Designing a nanobody against a Streptomyces zinc-binding dehydrogenase

Target, a zinc-binding dehydrogenase from Streptomyces (possibly a single domain of it): MKSGETVVMDGAAGGVGSVAVQIARHLGATVIGTASERNHEYLRSLGAEPVTYGEGFVERVRAVAKKGVDAAFDAAGKGSLSALV

Starting binder, a 116-residue nanobody: QVQLVESGGGLVRTGGSLRLSCAASGSISSNSLMKWYRQAPGLQREWIATIDSDGGALYASSVEGRFTGSRENEETVYLYLNNLEPEDTAVYYCEVFDLDLEEGYWGQGTQVTVSS

A model of the two together, with the target as the first chain:
Amino acid sequence: MKSGETVVMDGAAGGVGSVAVQIARHLGATVIGTASERNHEYLRSLGAEPVTYGEGFVERVRAVAKKGVDAAFDAAGKGSLSALV
Amino acid sequence: QVQLVESGGGLVRTGGSLRLSCAASGSISSNSLMKWYRQAPGLQREWIATIDSDGGALYASSVEGRFTGSRENEETVYLYLNNLEPEDTAVYYCEVFDLDLEEGYWGQGTQVTVSS
Repeated sequence: MKSGETVVMDGAAGGVGSVAVQIARHLGATVIGTASERNHEYLRSLGAEPVTYGEGFVERVRAVAKKGVDAAFDAAGKGSLSALV
Repeated sequence: QVQLVESGGGLVRTGGSLRLSCAASGSISSNSLMKWYRQAPGLQREWIATIDSDGGALYASSVEGRFTGSRENEETVYLYLNNLEPEDTAVYYCEVFDLDLEEGYWGQGTQVTVSS
């Protein structure tokens, strides 16, 4: 993962997901975190831009990711953290 | 528990095309993302596409413009691979990511080999 890249973190508000967001932000990535609306303020507090699931998800991601998406991670699994480094 | 089966891989020449499919053998939550990854020998698994429940698709920059993902129905997605290059040689995996459980379910993969 490189500084300036845009990444999508699926399941970003969970325990693994919140750590993954912080690692990606430390590495200089722009992070889009997918989560239920109730978790959006939490994700913003971590430096991520929240996006809700469901119909229109891809369009909502594109609206935030002006330069496109460089990578996406399944932020609920343990393997997601190793892929960031 | 949902089981996924990828198919459609094979050997093709540079510049060729393939259609991969991912079929679920059970109920998929309507609140799920269908994703494609690939893994070349000696490399880490790479995300290549996400297809949401209404058929919208995101692509990694490495494949955008060449690969197209589509959802046939609630159980089946396709990945169209066009203008294939030897660098596209990999095992291609499908994942269903259940957004309610926040868990991913993976298939066994299908091999794509692109000869020069």

Residues are numbered sequentially along each chain, not by an antibody scheme. All structures and binding outcomes described here were computed, and none was measured.

The site on the target combined a helix (F57, V58, V61, R62), strand residues (D10, A71, A72, D74) and neighboring loops. In the starting model, the binder's CDR2 lay against the helix, and its framework residue W47 covered target V69, A71 and A72. Binder K35 in CDR1 formed a salt bridge with target D10, while CDR3 reached target D10, G11, Y53, D74 and A76. Each round modified the best design so far, called the parent sequence.

Round 1. The predicted result of S53R was an improvement. In CDR2, the binder's serine had only grazed target G54 and E55, and the arginine held no lasting contact, although binder N31 came to rest on target Y53. A positive charge near target E55 may have been favorable, but no salt bridge appeared to support that reading. The change was carried forward.

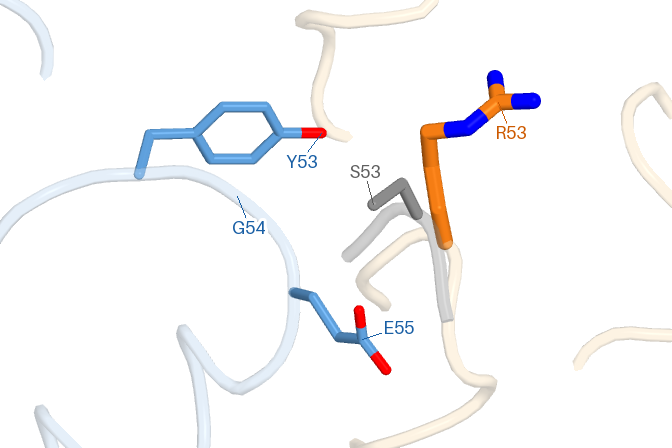
Binder S53R near target Y53, G54 and E55, with the old side chain in gray, the new one in orange and target residues in blue. Throughout, dashed lines are the polar contacts of just the one model drawn; the description keeps to bonds found in a majority of the models.

Round 2. The binder with D54S/A57V was expected to bind more avidly than the parent sequence. Binder D54 had hydrogen-bonded to the backbone of target G56, but had also pressed its negative charge against target E55. Serine kept no steady contact. Nearby in CDR2, valine only brushed target V58 and R62, where alanine had made a backbone hydrogen bond to R62. Binder S61 also lost its hydrogen bond to target D70. Relief of charge repulsion plausibly outweighed these losses, though neither change was tested alone. Both were kept.

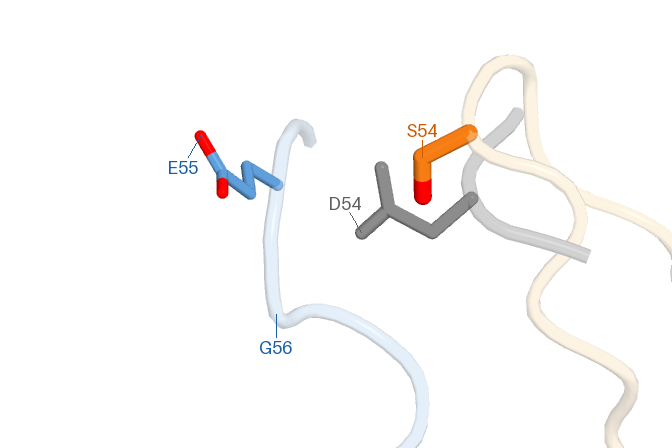
Binder D54S beside target E55 and G56.

Round 3. With L99F, the design was predicted to rank alongside the parent sequence as a binder. The CDR3 leucine had leaned on target Y53. Phenylalanine kept that contact and extended to target D10 and T34, while binder L33 lost touch with D10. The larger ring seemed to redistribute packing without a net benefit, and the change was not adopted.

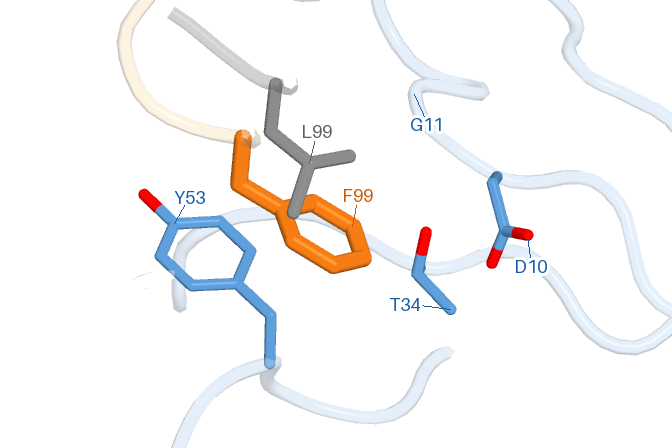
Binder L99F with target D10, G11, T34 and Y53.

Round 4. When V57P was made, modelled binding was far poorer. The binder's valine had lightly touched target V58 and R62. Proline retained only the touch on V58, and the nanobody shifted on the target. So small a loss of contact hardly explained the result. More probably, proline's ring, which restricts the backbone and removes its amide hydrogen, distorted CDR2. Valine was retained.

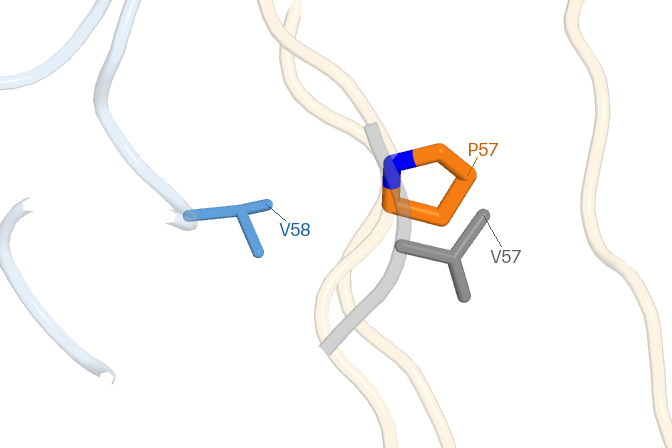
Binder V57P next to target V58.

Round 5. Introducing V57P/E102V greatly decreased the predicted affinity. In the parent sequence, binder V57 had skimmed the target helix and E102 in CDR3 had rested against target A76. The variant could not be placed reliably on the target, so its contacts were unknown. Because proline alone had already been damaging, the round said little about E102V. Both changes were dropped.

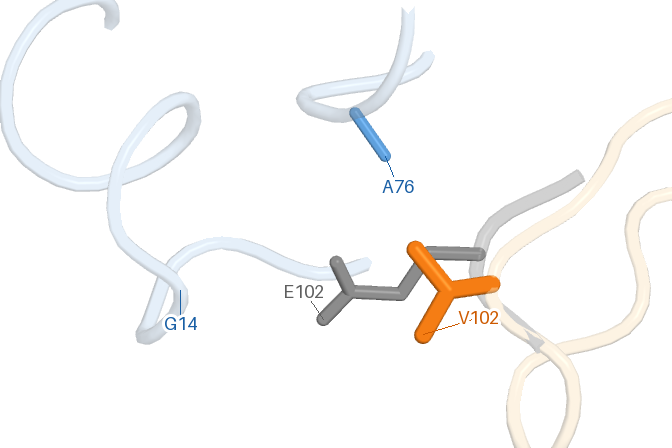
Binder E102V near target G14 and A76, with the variant laid onto the parent's pose.

Round 6. The computed result of L58F was a large setback. Binder L58 in CDR2 had nestled among target V58, V61 and V69, a hydrophobic patch well matched to an aliphatic side chain. With phenylalanine, no dependable binding arrangement emerged. The ring was also hydrophobic, so its greater bulk and flat shape were the likelier problem. Leucine stayed.

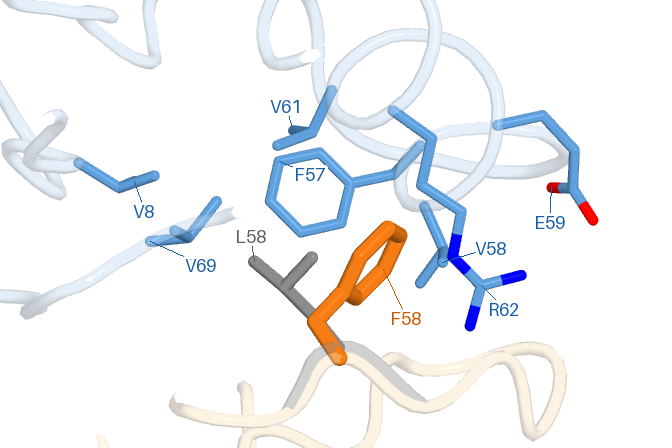
Binder L58F superimposed on the parent's pose, among target V8, F57, V58, E59, V61, R62 and V69.

Round 7. The binder with R53S/V57P was expected to bind far less avidly than the parent sequence. Neither binder R53 nor V57 had been in firm contact with the target, yet the variant's position became uncertain. It reversed the favorable change of round 1 and repeated the proline of round 4, so both may have contributed. Restoring serine evidently did not make proline acceptable, and the pair was discarded.

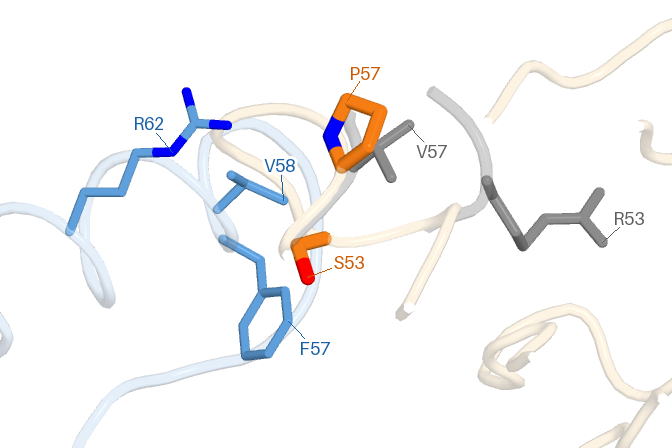
Binder R53S/V57P overlaid on the parent's pose, with target F57, V58 and R62.

Round 8. With V57W/L99M, the design was predicted to rank below the parent sequence as a binder. Binder W57 made a backbone hydrogen bond to target R62, which valine had only brushed, and M99 lay against target Y53 as leucine had. Binder D52 and S54 gained hydrogen bonds to the backbone of target F57 and G56, respectively, while binder L33 came away from target D10. These mostly favorable-looking contacts did not explain the decline, which could not be assigned to either change. Neither was kept.

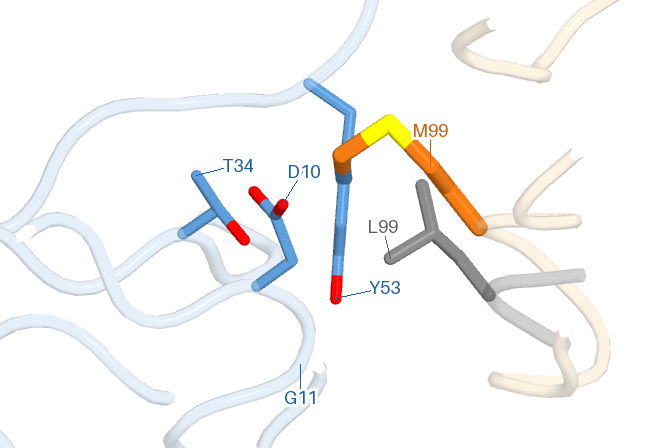
Binder L99M with target D10, G11, T34 and Y53.

Round 9. When L33I/D52P/V57I was made, computed binding was much poorer. Binder L33 had packed against target D10 and Y53, D52 had lightly met target G54, F57 and V58, and V57 had grazed the helix. None of the replacements held a steady contact. The nanobody moved, and its S61 lost a hydrogen bond to the backbone of target V69. Proline in CDR2 was a reasonable suspect, but the isoleucines could also have disturbed the fit. The parent sequence stood.

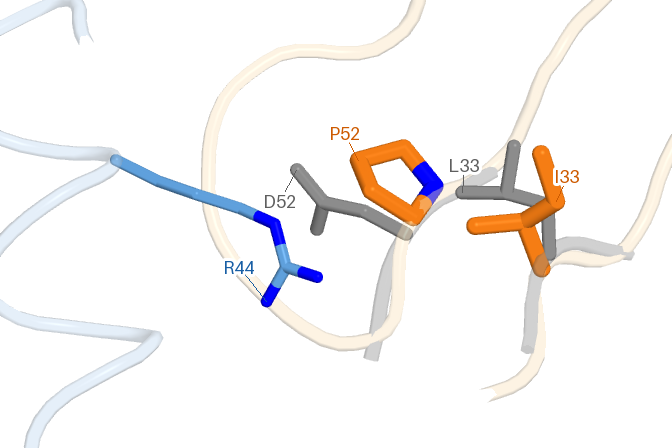
Binder L33I and D52P with target R44, the old binder laid onto the new pose.

Round 10. Introducing K35R sharply decreased the modelled affinity. Binder K35 had formed salt bridges with target D10 and D74, whereas the arginine variant yielded no trustworthy complex. Both residues are positive, so charge alone appeared insufficient. Lysine's compact ammonium group probably fitted beside these acids in a way that arginine's broad guanidinium group could not. Lysine was retained.

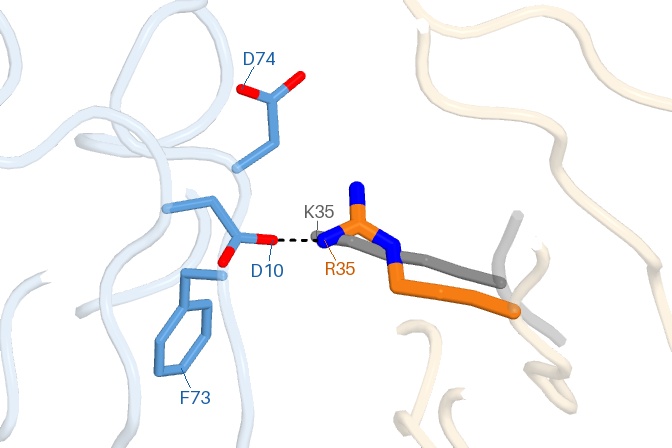
Binder K35R with target D10, F73 and D74.

Round 11. The predicted result of L58V/E102D was a large setback. Both changes shortened a binder side chain that had been in contact, L58 with the target's valine patch and E102 with target A76, and the variant had no well-defined placement. Together with round 6, this suggested that the patch required leucine's reach and shape, although E102D could have shared the blame. Both changes were rejected.

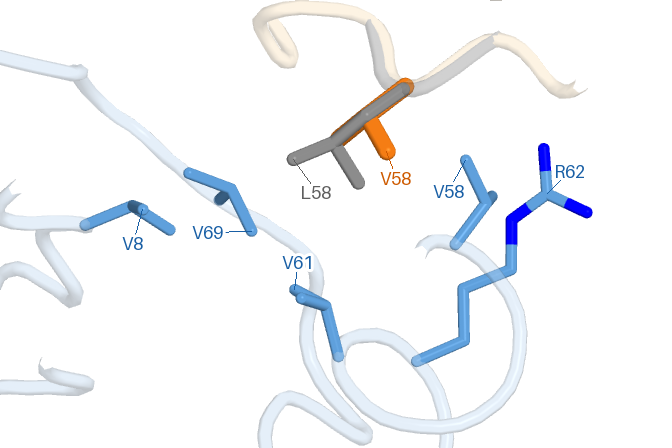
Binder L58V placed on the parent's pose, near target V8, V58, V61, R62 and V69.

Round 12. The binder with L99G was expected to bind more avidly than the parent sequence. Removing the side chain left only a faint contact with target Y53. Binder L33 also lost its packing against target D10, and binder K35 its salt bridge with target D74. In exchange, binder D52 and S54 gained hydrogen bonds to the backbone of target F57 and G56, and binder E95 settled against target D74. As round 3 had hinted, bulk at position 99 seemed to offer little, and glycine's small size or flexibility may have let the other loops seat better. The change was carried forward.

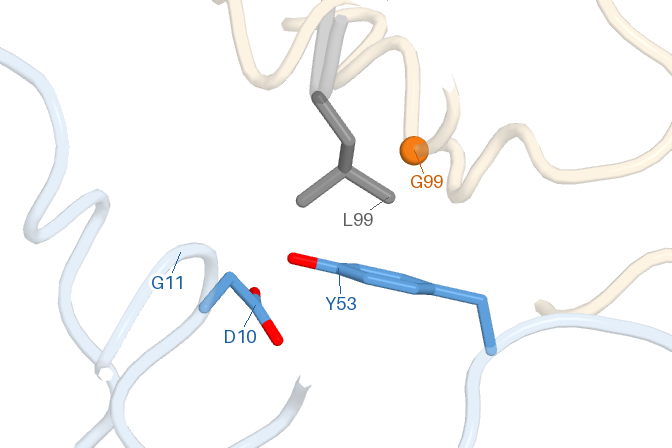
Binder L99G beside target D10, G11 and Y53.

Round 13. With Y59F/G99D/E102L, the design was predicted to rank far below the parent sequence as a binder. Binder position 59 lost its slight contact with target V69. Binder D99 left target Y53 for hydrogen bonds to the backbone of target G15 and V16, also packing against V16. Leucine could not keep binder E102's hydrogen bond to target Y53 and merely brushed target G11 and A76. Meanwhile, binder F97 parted from target Y53 and A76, and binder E95 from target D74. CDR3 apparently gained new contacts at the expense of its established seating, though no single change could be blamed. All were dropped.

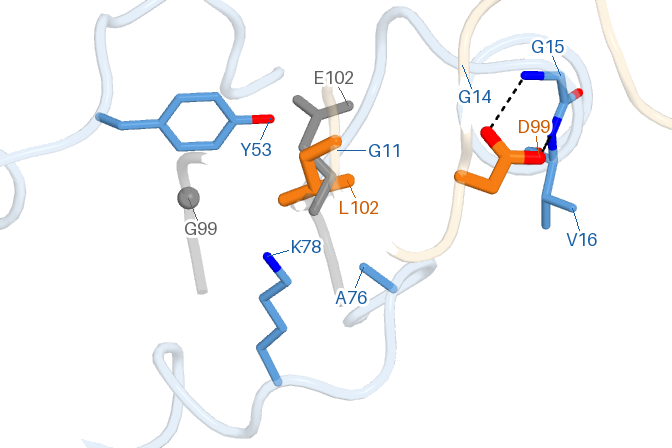
Binder G99D and E102L with target G11, G14, G15, V16, Y53, A76 and K78.

Round 14. When D52L was made, modelled binding was far poorer. Binder D52 had both packed against target F57 and V58 and hydrogen-bonded to their backbone. Leucine preserved only the packing. The hydrogen bonds from binder S54 to target G56 and from binder V57 to target R62 also disappeared, and a new salt bridge between binder E64 and target R62 did not compensate. Backbone amides at the start of a helix are natural partners for a carboxylate, so the aspartate probably capped the target helix and anchored CDR2. It was retained.

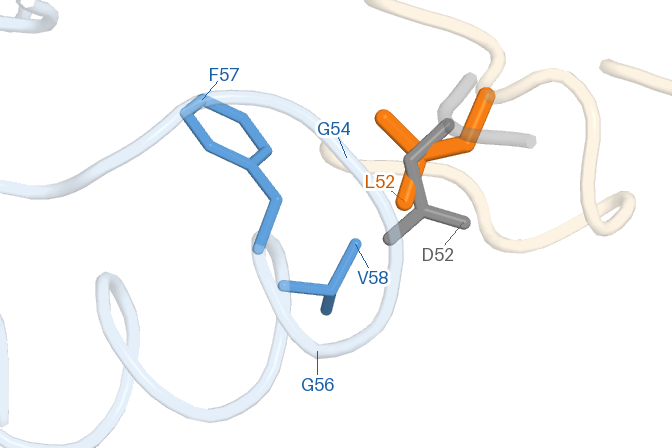
Binder D52L against target G54, G56, F57 and V58.

Round 15. Introducing L33Q/T50I/E95H increased the predicted affinity. Binder Q33 kept leucine's contact with target F57 and added target Y53, while I50 offered F57 a more hydrophobic surface than threonine had. In CDR3, E95 had held a negative charge close to target D74, and histidine replaced that repulsion with a hydrogen bond while preserving the packing. Binder Y37 gained a hydrogen bond to the backbone of target A72, and binder R53 settled on target G54, although binder N31 and E102 lost their respective packing and hydrogen bond with target Y53. Both charge relief and better packing may have helped, but their shares could not be separated. All three changes were kept.

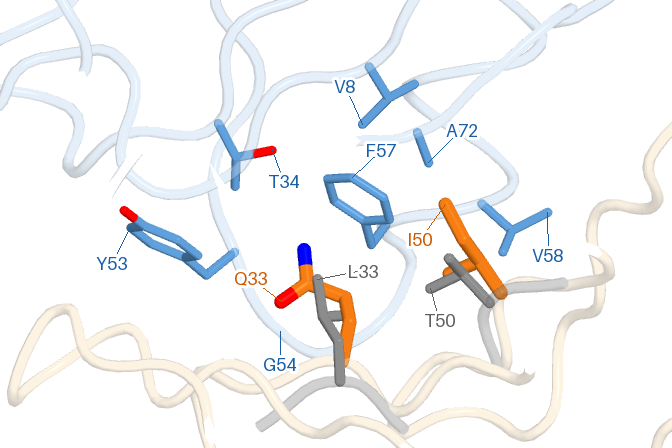
Binder L33Q and T50I among target V8, T34, Y53, G54, F57, V58 and A72.

Round 16. The computed result of G104H was a large setback. The CDR3 glycine had scarcely reached target D74. Histidine packed against target D74 and A76, and binder W106 also met D74. However, binder H95 lost its hydrogen bond to D74, and binder F97 lost its packing against both target residues. The added side chain seemed to crowd out better-placed neighbors, and glycine stayed.

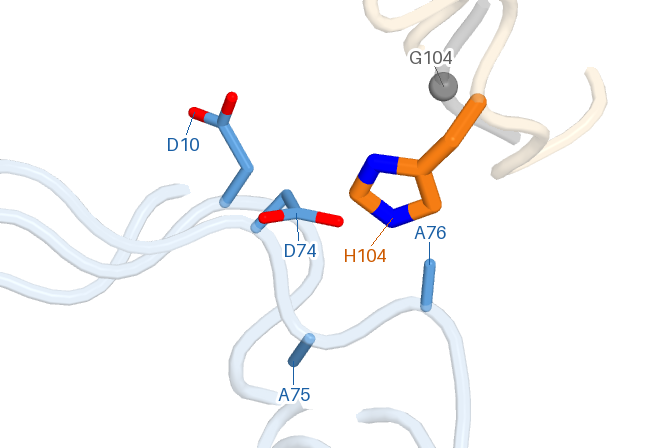
Binder G104H with target D10, D74, A75 and A76.

The best design came from round 15 and was predicted to bind far better than the starting nanobody. It carried L33Q/T50I/S53R/D54S/A57V/E95H/L99G, and its interface was modelled with confidence.

Final binder: QVQLVESGGGLVRTGGSLRLSCAASGSISSNSQMKWYRQAPGLQREWIAIIDRSGGVLYASSVEGRFTGSRENEETVYLYLNNLEPEDTAVYYCHVFDGDLEEGYWGQGTQVTVSS

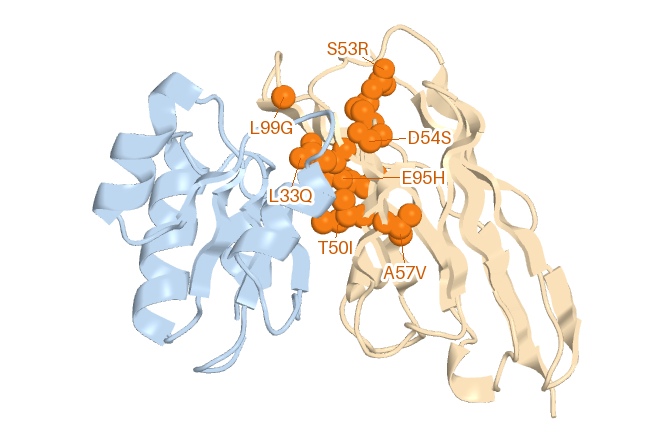
The whole final complex, with the target in pale blue, the binder in pale orange and side chains that differ from the start as orange spheres.

Along the target helix, the predictions favored a binder with aspartate at 52 to bond to the backbone of target F57 and V58, and leucine at 58 to fit target V58, V61 and V69. Near target E55, they favored arginine at binder position 53 and, as part of a paired change, a small uncharged residue at 54. Binder Q33 and I50 covered target F57, and framework Y37 and W47 held the strand around target A72, though none was tested alone.

At the target's acidic D10 and D74, the predictions favored lysine at binder position 35. The best design placed a hydrogen-bonding histidine at 95 in place of an acid, kept the broadly packing aromatic F97, and had glycines at 99 and 104. The binder changes to avoid, on these predictions, were proline at 57, leucine at 52, phenylalanine at 58, arginine at 35 and a bulky residue such as histidine at 104.